The starting design is a 116-residue nanobody (VHH) against a thioredoxin-like fold domain-containing protein from Bacillota. All structures and binding outcomes here are computed estimates, and none has been measured.

Target sequence: MSEKLVVDILTLDAVQCAACQYMLEAVTALPENVRQHIQYKEWNIKGPEGINKFLEYKARVLPTIVINGDIVFESIIPMYEELLDALAARAPDVLKTEIEKVRTTE

Starting nanobody: EVQLVESGGGLVQAGGSLRLFCAASGFTLSDYLTAWLRQAPGKRREWVALIDEDGNILYADSVKDRFTISRDNAKNTVSLQMNSLKPEDTAIYFCARFKPGLRTLWGQGTQVTVSS

The predicted pose of the binder on its target:
């Protein structure tokens, strides 16, 4: 229970941004055993907290996925395996193990 | 070529007023979310006000009721009316535009200095 991987999704208004909806869905559709080990939040730039996060991470485009403070996906919605790779690269051991289980299941 | 150019900055006494302008070229401002931001010496850049494509407006708490953002579609500009200025409003003021899939475009900034 010590450490969750932080995933921030920087977005613009979902009504005007289908890509933002798809990027958020890519994270929320992760298997439960993976999602239990991440802490994710959408930061809409039309809110004061969202624009501050955009500035804090020095983001350049929307939507953007930030994992543990690193900008990982900019404007391009990751494929499932690409998202798993990015999570695994930054994950604590427990999450790496859960990701390996998901990949070995047909 | 697309660009944003800020103007209207200057030196003003506390309690005074100043109006900033953000002029867009190469694109139509009303198709984008436009924001005013500022950066004081030694501090991180912070947001001030925004106006979206539909004309919805939001202000930072620190400037609410003192600053007014507006858009003039005929002139392709966004402006920031700043009233009741305080020394803590001293900063370089930037405008920026946002649209999904496009890199954020920043102006070069305009200096506002509020003397006590």
């Amino acid at each position: 229970m010590s450490e969750k991987l932080v995933v921030d999704i920087l977005t613009l208004d979902a009504v005007q941004c289908a890509a933002c909806q798809y990027m958020l869905e890519a994270v929320t559709a992760l298997p439960e055993n993976v999602r239990q080990h991440i802490q994710y939040k959408e930061w809409n730039i039309k809110g004061p907290e969202g624009i501050n996060k955009f500035l804090e991470y020095k983001a350049r485009v929307l939507p953007t996925i930030v994992i543990n403070g690193d900008i990982v996906f900019e404007s391009i919605i990751p494929m499932y395996e690409e998202l798993l790779d990015a999570l695994a690269a930054r994950a604590p051991d427990v999450l790496k193990t859960e990701i390996e289980k998901v990949r070995t299941t047909e | 070529e697309v660009q944003l150019v800020e103007s209207g900055g200057g030196l003003v006494q506390a309690g005074g007023s100043l109006r900033l302008f953000c002029a867009a070229s190469g694109f139509t401002l009303s198709d984008y979310l436009t924001a005013w931001l500022r950066q004081a010496p030694g501090k991180r850049r912070e947001w001030v006000a925004l106006i979206d494509e539909d004309g919805n407006i939001l202000y930072a708490d620190s400037v609410k009721d003192r600053f007014t953002i507006s858009r003039d579609n005929a002139k392709n500009t966004v402006s920031l009316q700043m009233n009741s200025l305080k020394p803590e409003d001293t900063a370089i003021y930037f405008c920026a535009r946002f649209k999904p899939g496009l890199r954020t475009l920043w102006g070069q900034g305009t200096q506002v200095t509020v003397s006590s």

Numbering runs sequentially along each chain rather than by an antibody scheme. The binder surrounds target K46 with L33 from CDR1 and L50 and D52 from CDR2, with D52 forming a salt bridge. Also in CDR2, D54 hydrogen-bonds to target Q16 and L58 rests on target G47. The framework meets a helix, setting W47 against target P48 and I51, and L37 and W106 against target L55.

In CDR3, F98 covers target I45 and F54, and P100 meets target L12 and C17. Binder G101 and T104 make backbone hydrogen bonds with target L62 and R60, respectively, while binder R103 lies near that same positively charged R60.

Each mutant is made from and compared with the reference, the best design so far, which is initially this nanobody.

## L50E

The L50E mutant is predicted to bind less tightly than the reference. Glutamate keeps leucine's contact with target K46 and adds a salt bridge, while binder D54 loses its hydrogen bond to target Q16. Binder D52 already pairs with this lysine, so a second acid may not repay the cost of shedding its water.

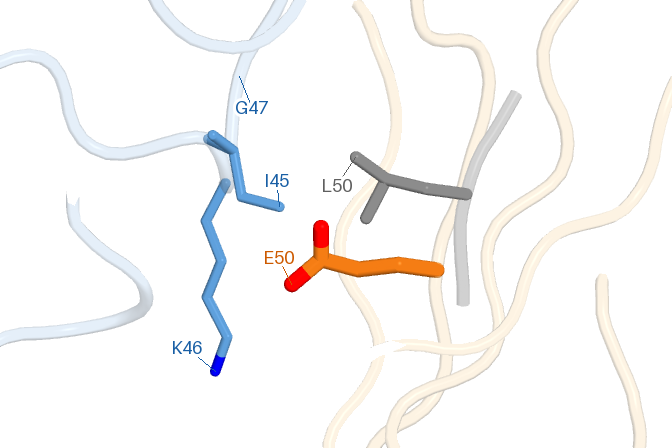
L50E beside target I45, K46 and G47, with the old side chain gray, the new one orange and target residues blue. Here and below, any dashes link polar atoms that lie close in one sampled model; the text counts only contacts that most of the models share.

## F98W

Predicted affinity is lower with F98W in CDR3. Tryptophan covers target I45 and F54, as phenylalanine does. Elsewhere, binder E53 gains a salt bridge to target K46 and binder L58 reaches target P48, but the D54 bond to target Q16 goes. The larger ring finds no new partner and may fit less comfortably.

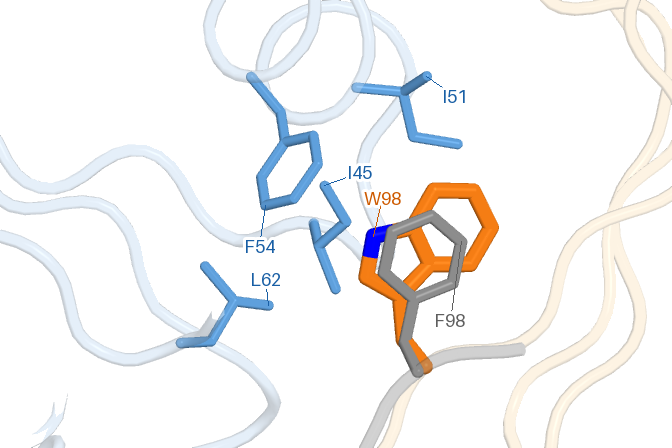
F98W among target I45, I51, F54 and L62.

## L33M and E53K

Together, L33M and E53K are expected to weaken binding greatly. In the reference, L33 lies against target K46 and E53 only grazes target Q16. The mutant cannot be placed reliably, so its contacts are unknown. Swapping an acid for a base near target K46 could be unfavorable, but the two replacements cannot be separated.

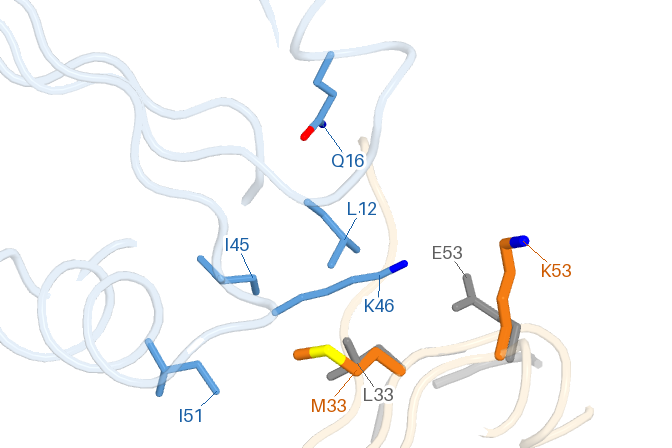
L33M and E53K with target L12, Q16, I45, K46 and I51.

## L50I and L58F

Modeling L50I with L58F destabilizes the complex. Binder position 50 trades target K46 for I51, and the new phenylalanine leaves target G47, retaining only a marginal contact with K46. CDR2 appears to lose its close fit around this target loop.

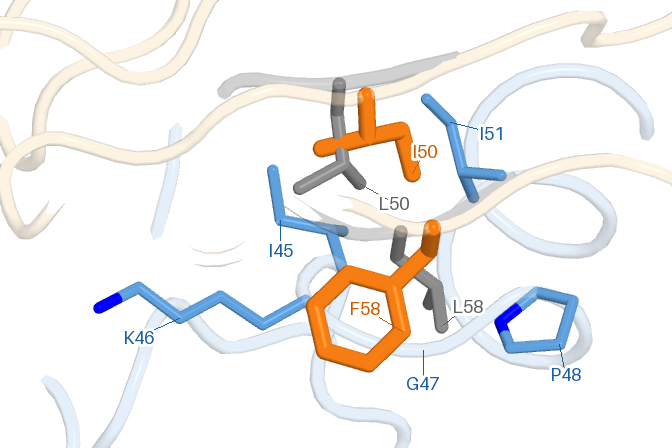
L50I and L58F along target I45, K46, G47, P48 and I51.

## L58I and T104V

The mutant carrying L58I and T104V is predicted to bind more tightly than the reference. Isoleucine keeps target G47 and adds P48 at the start of the helix. Valine, shaped like threonine but lacking its hydroxyl, gives up one hydrogen bond to target R60, keeps the backbone pairing, and lies against both target F54 and R60.

Better nonpolar contact may explain the gain. Binder D54 again loses its bond to target Q16, which therefore seems dispensable. Both replacements enter the reference.

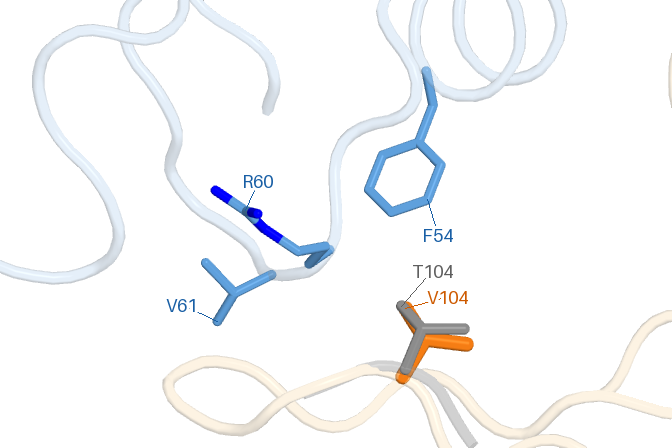
T104V beside target F54, R60 and V61.

## L33I and R103A

Computed affinity is far lower with L33I and R103A. Binder residue 33 moves from target I45 and K46 to L12, and alanine scarcely reaches target R60 and V61. Any relief from removing the like-charged arginine seems outweighed, whether by the altered CDR1 fit or by losing arginine's long side chain.

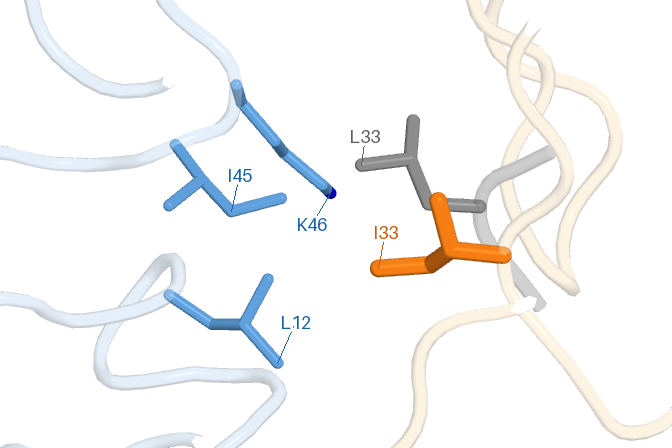
L33I with target L12, I45 and K46.

## L50M

L50M is expected to strengthen binding. In the current reference, leucine only brushes target I45 and I51, whereas methionine sits against both target K46 and I51. Its longer, unbranched chain plausibly spans the gap between loop and helix. M50 is carried forward.

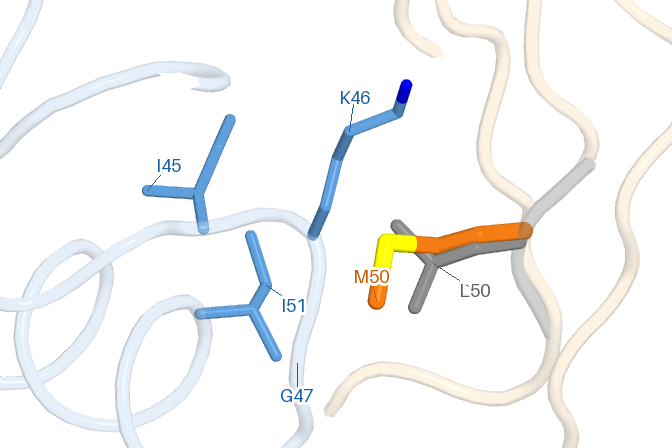
L50M among target I45, K46, G47 and I51.

## E53Q and K99W

When E53Q and K99W are modeled, the complex is destabilized. The original side chains make only glancing contacts, E53 with target K46 and K99 with target L12, and both new ones settle against target Q16. That added contact does not explain the decline, although removing a negative charge near target K46 might contribute.

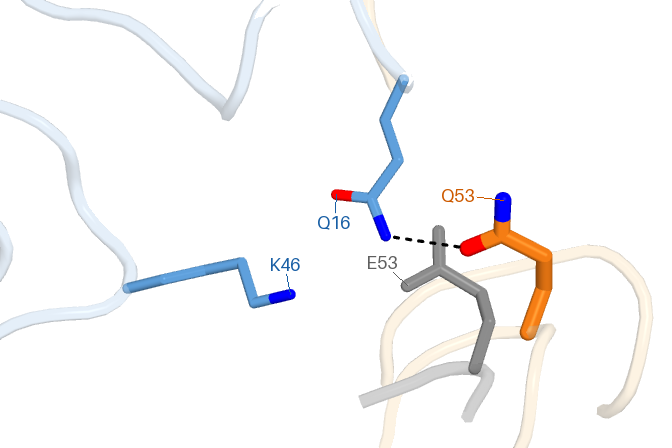
E53Q with target Q16 and K46.

## F98Y and G101P

With F98Y and G101P, the nanobody is predicted to bind much less tightly. Tyrosine retains the ring's contacts with target I45, I51 and F54. Proline has no backbone NH to donate, and the bond from position 101 to target L62 gives way to one with target S75. The binder shifts and its I58 leaves target G47. Disrupted backbone pairing is a plausible cause, though tyrosine's hydroxyl may also be costly on this nonpolar patch.

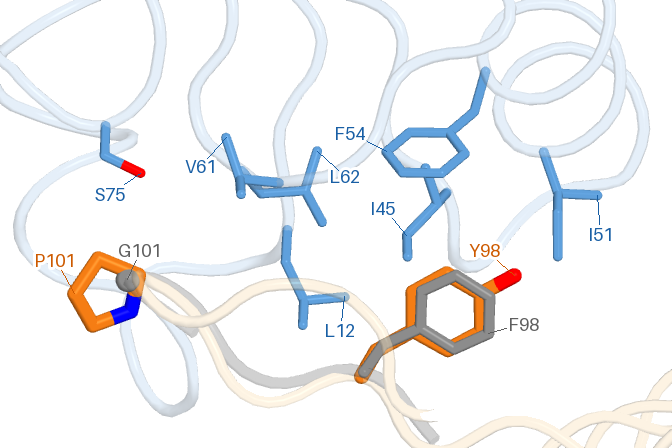
F98Y and G101P with target L12, I45, I51, F54, V61, L62 and S75.

## L102G

Predicted affinity is about the same with L102G. This CDR3 leucine hardly engages target R60 and V61, and glycine gains a backbone hydrogen bond with target L62. Binder L33, I58 and F98 pick up contacts, while D52 sits less closely against target K46. The leucine side chain seems to contribute little, and the reference is unchanged.

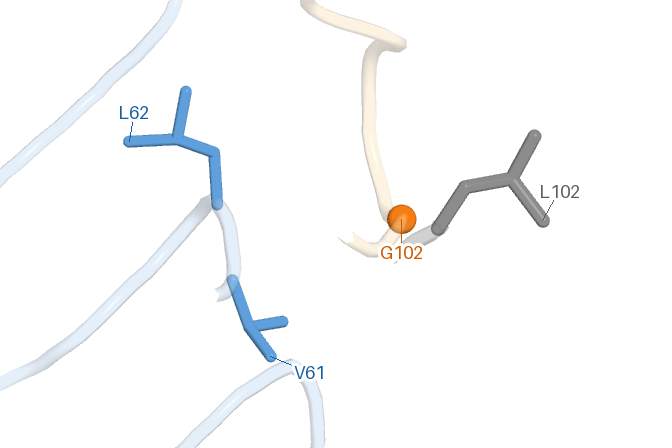
L102G beside target V61 and L62.

## D52A and P100R

D52A with P100R is expected to weaken binding sharply. Alanine loses the salt bridge and nearly all contact with target K46. Arginine gives up proline's fit against target L12 and C17 and merely skims L12, L62 and P63. Two separate parts of the interface suffer at once, and either could drive the loss.

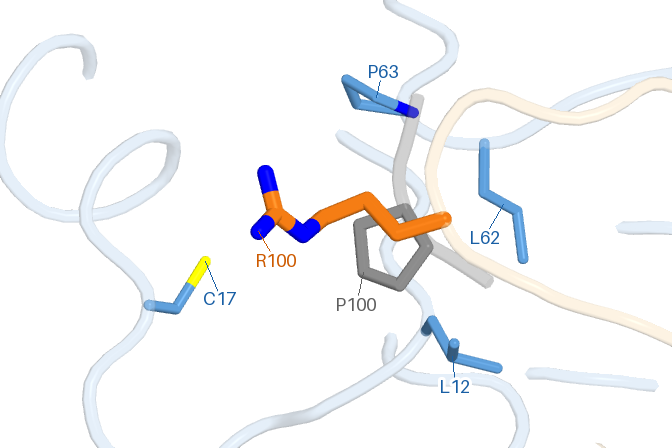
P100R near target L12, C17, L62 and P63.

## I58V and P100T

Modeling I58V with P100T leaves the complex essentially unaffected. Valine contacts target P48 in place of G47. Threonine loses proline's close contact with target L12 and C17, but binder L33 now reaches target L12, perhaps compensating. Proline thus appears not to be essential here. Neither replacement is kept.

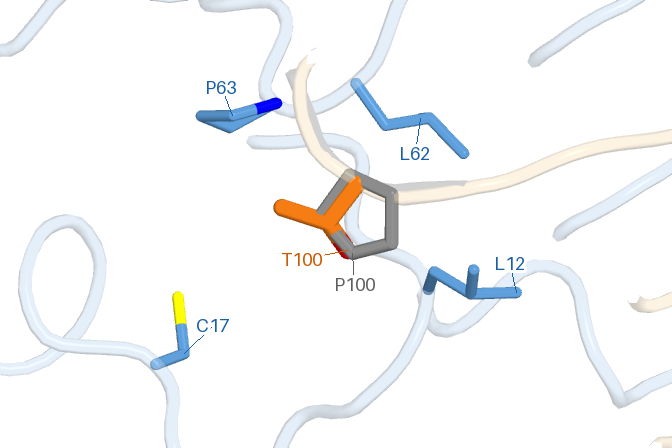
P100T near target L12, C17, L62 and P63.

## D52Y and G101L

The mutant with D52Y and G101L is predicted to bind more tightly than the reference. Tyrosine stays against target K46, exchanging the salt bridge for a hydrogen bond to its backbone. Leucine preserves the backbone pairing with target L62 and reaches target A19 and S75, which glycine leaves uncovered. Binder E53 also gains contact with target Q16.

Covering more surface while holding the target's backbone may account for the gain, though each replacement's share is unknown. Both join the reference.

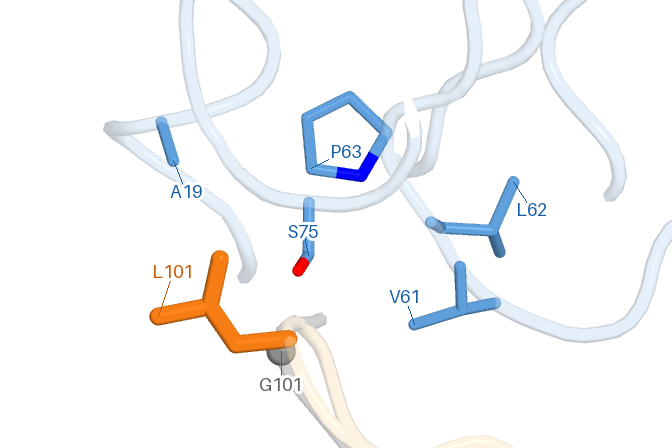
G101L among target A19, V61, L62, P63 and S75.

## M50I and L102M

Computed affinity falls steeply with M50I and L102M. Isoleucine keeps target I51 but loses K46. Binder L33 also loses target K46, and binder F98 loses target I51. Position 102 remains at the fringe of target R60 and V61, so suspicion falls on position 50, where branching close to the backbone may disturb the neighbors.

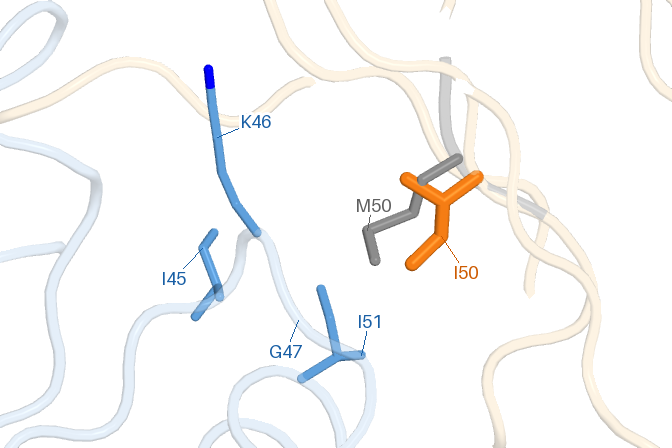
M50I among target I45, K46, G47 and I51.

## Y52I and L102R

Y52I and L102R together are expected to weaken binding greatly. Isoleucine still meets target K46 but cannot replace tyrosine's hydrogen bond, and binder L33 and E53 lose target I45 and Q16, respectively. The arginine stays peripheral, yet brings positive charge toward target R60. Either the missing bond or the added charge could matter.

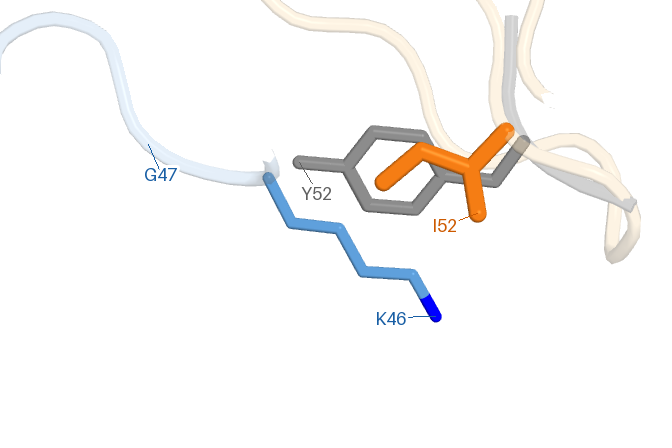
Y52I beside target K46 and G47.

## I58Y

When I58Y is modeled, the complex is strongly destabilized. Tyrosine leaves target G47 and P48 for K46, and the binder repositions. Its L33 loses target I45 and K46, while its framework meets the helix differently, with R44 against target N52 and R45 against target L55. An aromatic ring seems too bulky for this spot, consistent with the earlier mutant containing L58F.

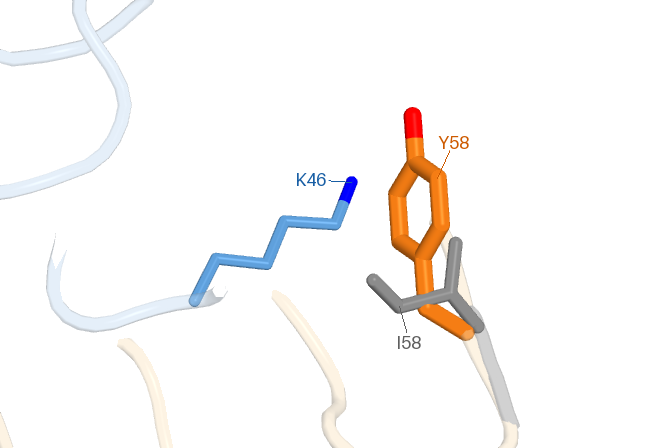
I58Y near target K46, with the old binder laid onto the new pose.

## Y52E and E53N

The Y52E and E53N mutant is predicted to bind less tightly. In the reference, Y52 bonds to the backbone of target K46 while E53 supplies a salt bridge to its side chain. The mutant moves the salt bridge to position 52 and loses the backbone bond, and N53 has little contact with target Q16. One acid apparently does less than the tyrosine and glutamate together.

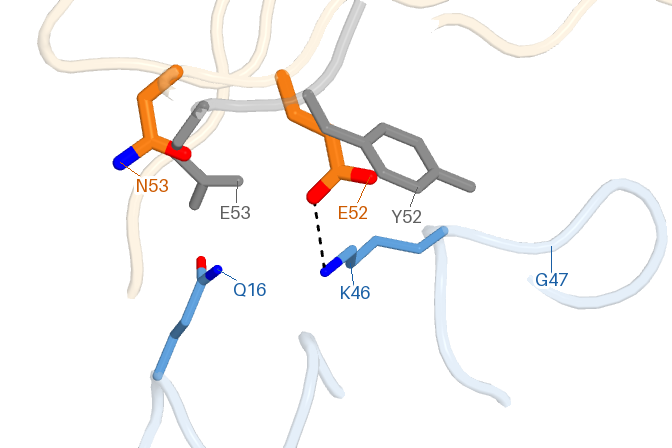
Y52E and E53N with target Q16, K46 and G47.

## M50L

Predicted affinity is about the same with M50L, which restores the original residue. Leucine loses target I51 but contacts K46, which it did not do just before methionine was introduced. Methionine's earlier advantage may therefore depend on the surrounding residues. The reference keeps M50.

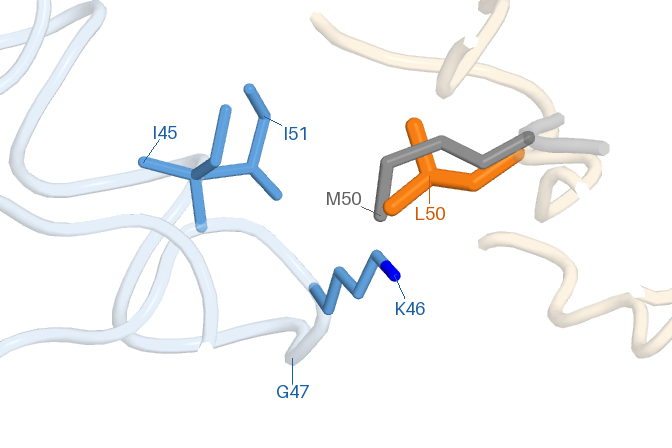
M50L among target I45, K46, G47 and I51.

## M50W and E53H

M50W with E53H is expected to weaken binding severely. Tryptophan only grazes target I45 and K46, and histidine trades the salt bridge with target K46 for a hydrogen bond to target Q16. Binder L33 and F98 lose target K46 and I51, respectively. Crowding by the large ring and the lost charge pair may both contribute.

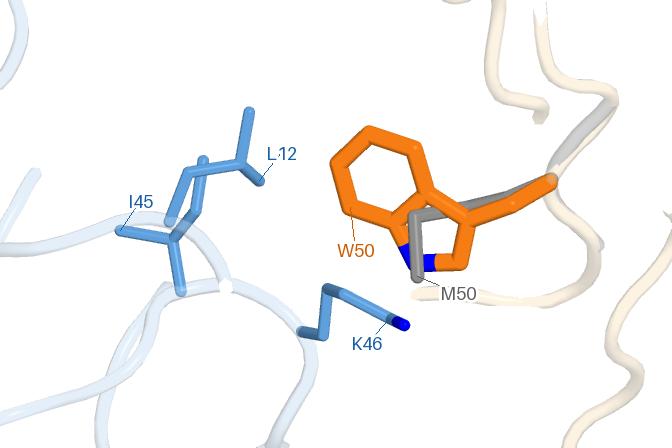
M50W near target L12, I45 and K46, with the old binder laid onto the new pose.

## The final design and what the target favors

The best design overall carries L50M, D52Y, L58I, G101L and T104V. It is predicted to bind far better than the starting nanobody, and its interface is modeled with confidence.

Final nanobody: EVQLVESGGGLVQAGGSLRLFCAASGFTLSDYLTAWLRQAPGKRREWVAMIYEDGNIIYADSVKDRFTISRDNAKNTVSLQMNSLKPEDTAIYFCARFKPLLRVLWGQGTQVTVSS

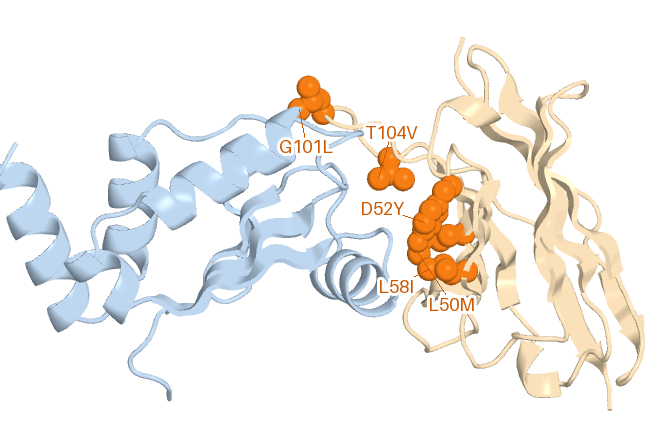
The whole final complex, with the target pale blue, the binder pale orange and side chains that differ from the start as orange spheres.

The predictions favor a binder that encloses target K46 with mostly uncharged side chains and one nearby acid. On the binder, that means leucine at 33, methionine or leucine at 50, a tyrosine at 52 that bonds to the lysine's backbone, and glutamate at 53. Along the target helix, they favor a compact isoleucine or valine at binder position 58 and phenylalanine at 98. Framework L37 and W47 also contact the helix, though neither is varied.

In CDR3, the favored design keeps backbone hydrogen bonds to target L62 and R60 and adds nonpolar contact through leucine at 101 and valine at 104. Binder position 100 tolerates threonine, at least alongside I58V, and 102 tolerates glycine.

Single replacements in the binder argue against glutamate at 50, tyrosine at 58 and tryptophan at 98. Paired replacements cast less specific doubt on changing L33, on isoleucine or tryptophan at 50, on proline at 101, and on new positive charges at 53, 100 or 102. Overall, the predictions reward a close fit with intact backbone bonds more reliably than an extra salt bridge or sheer size.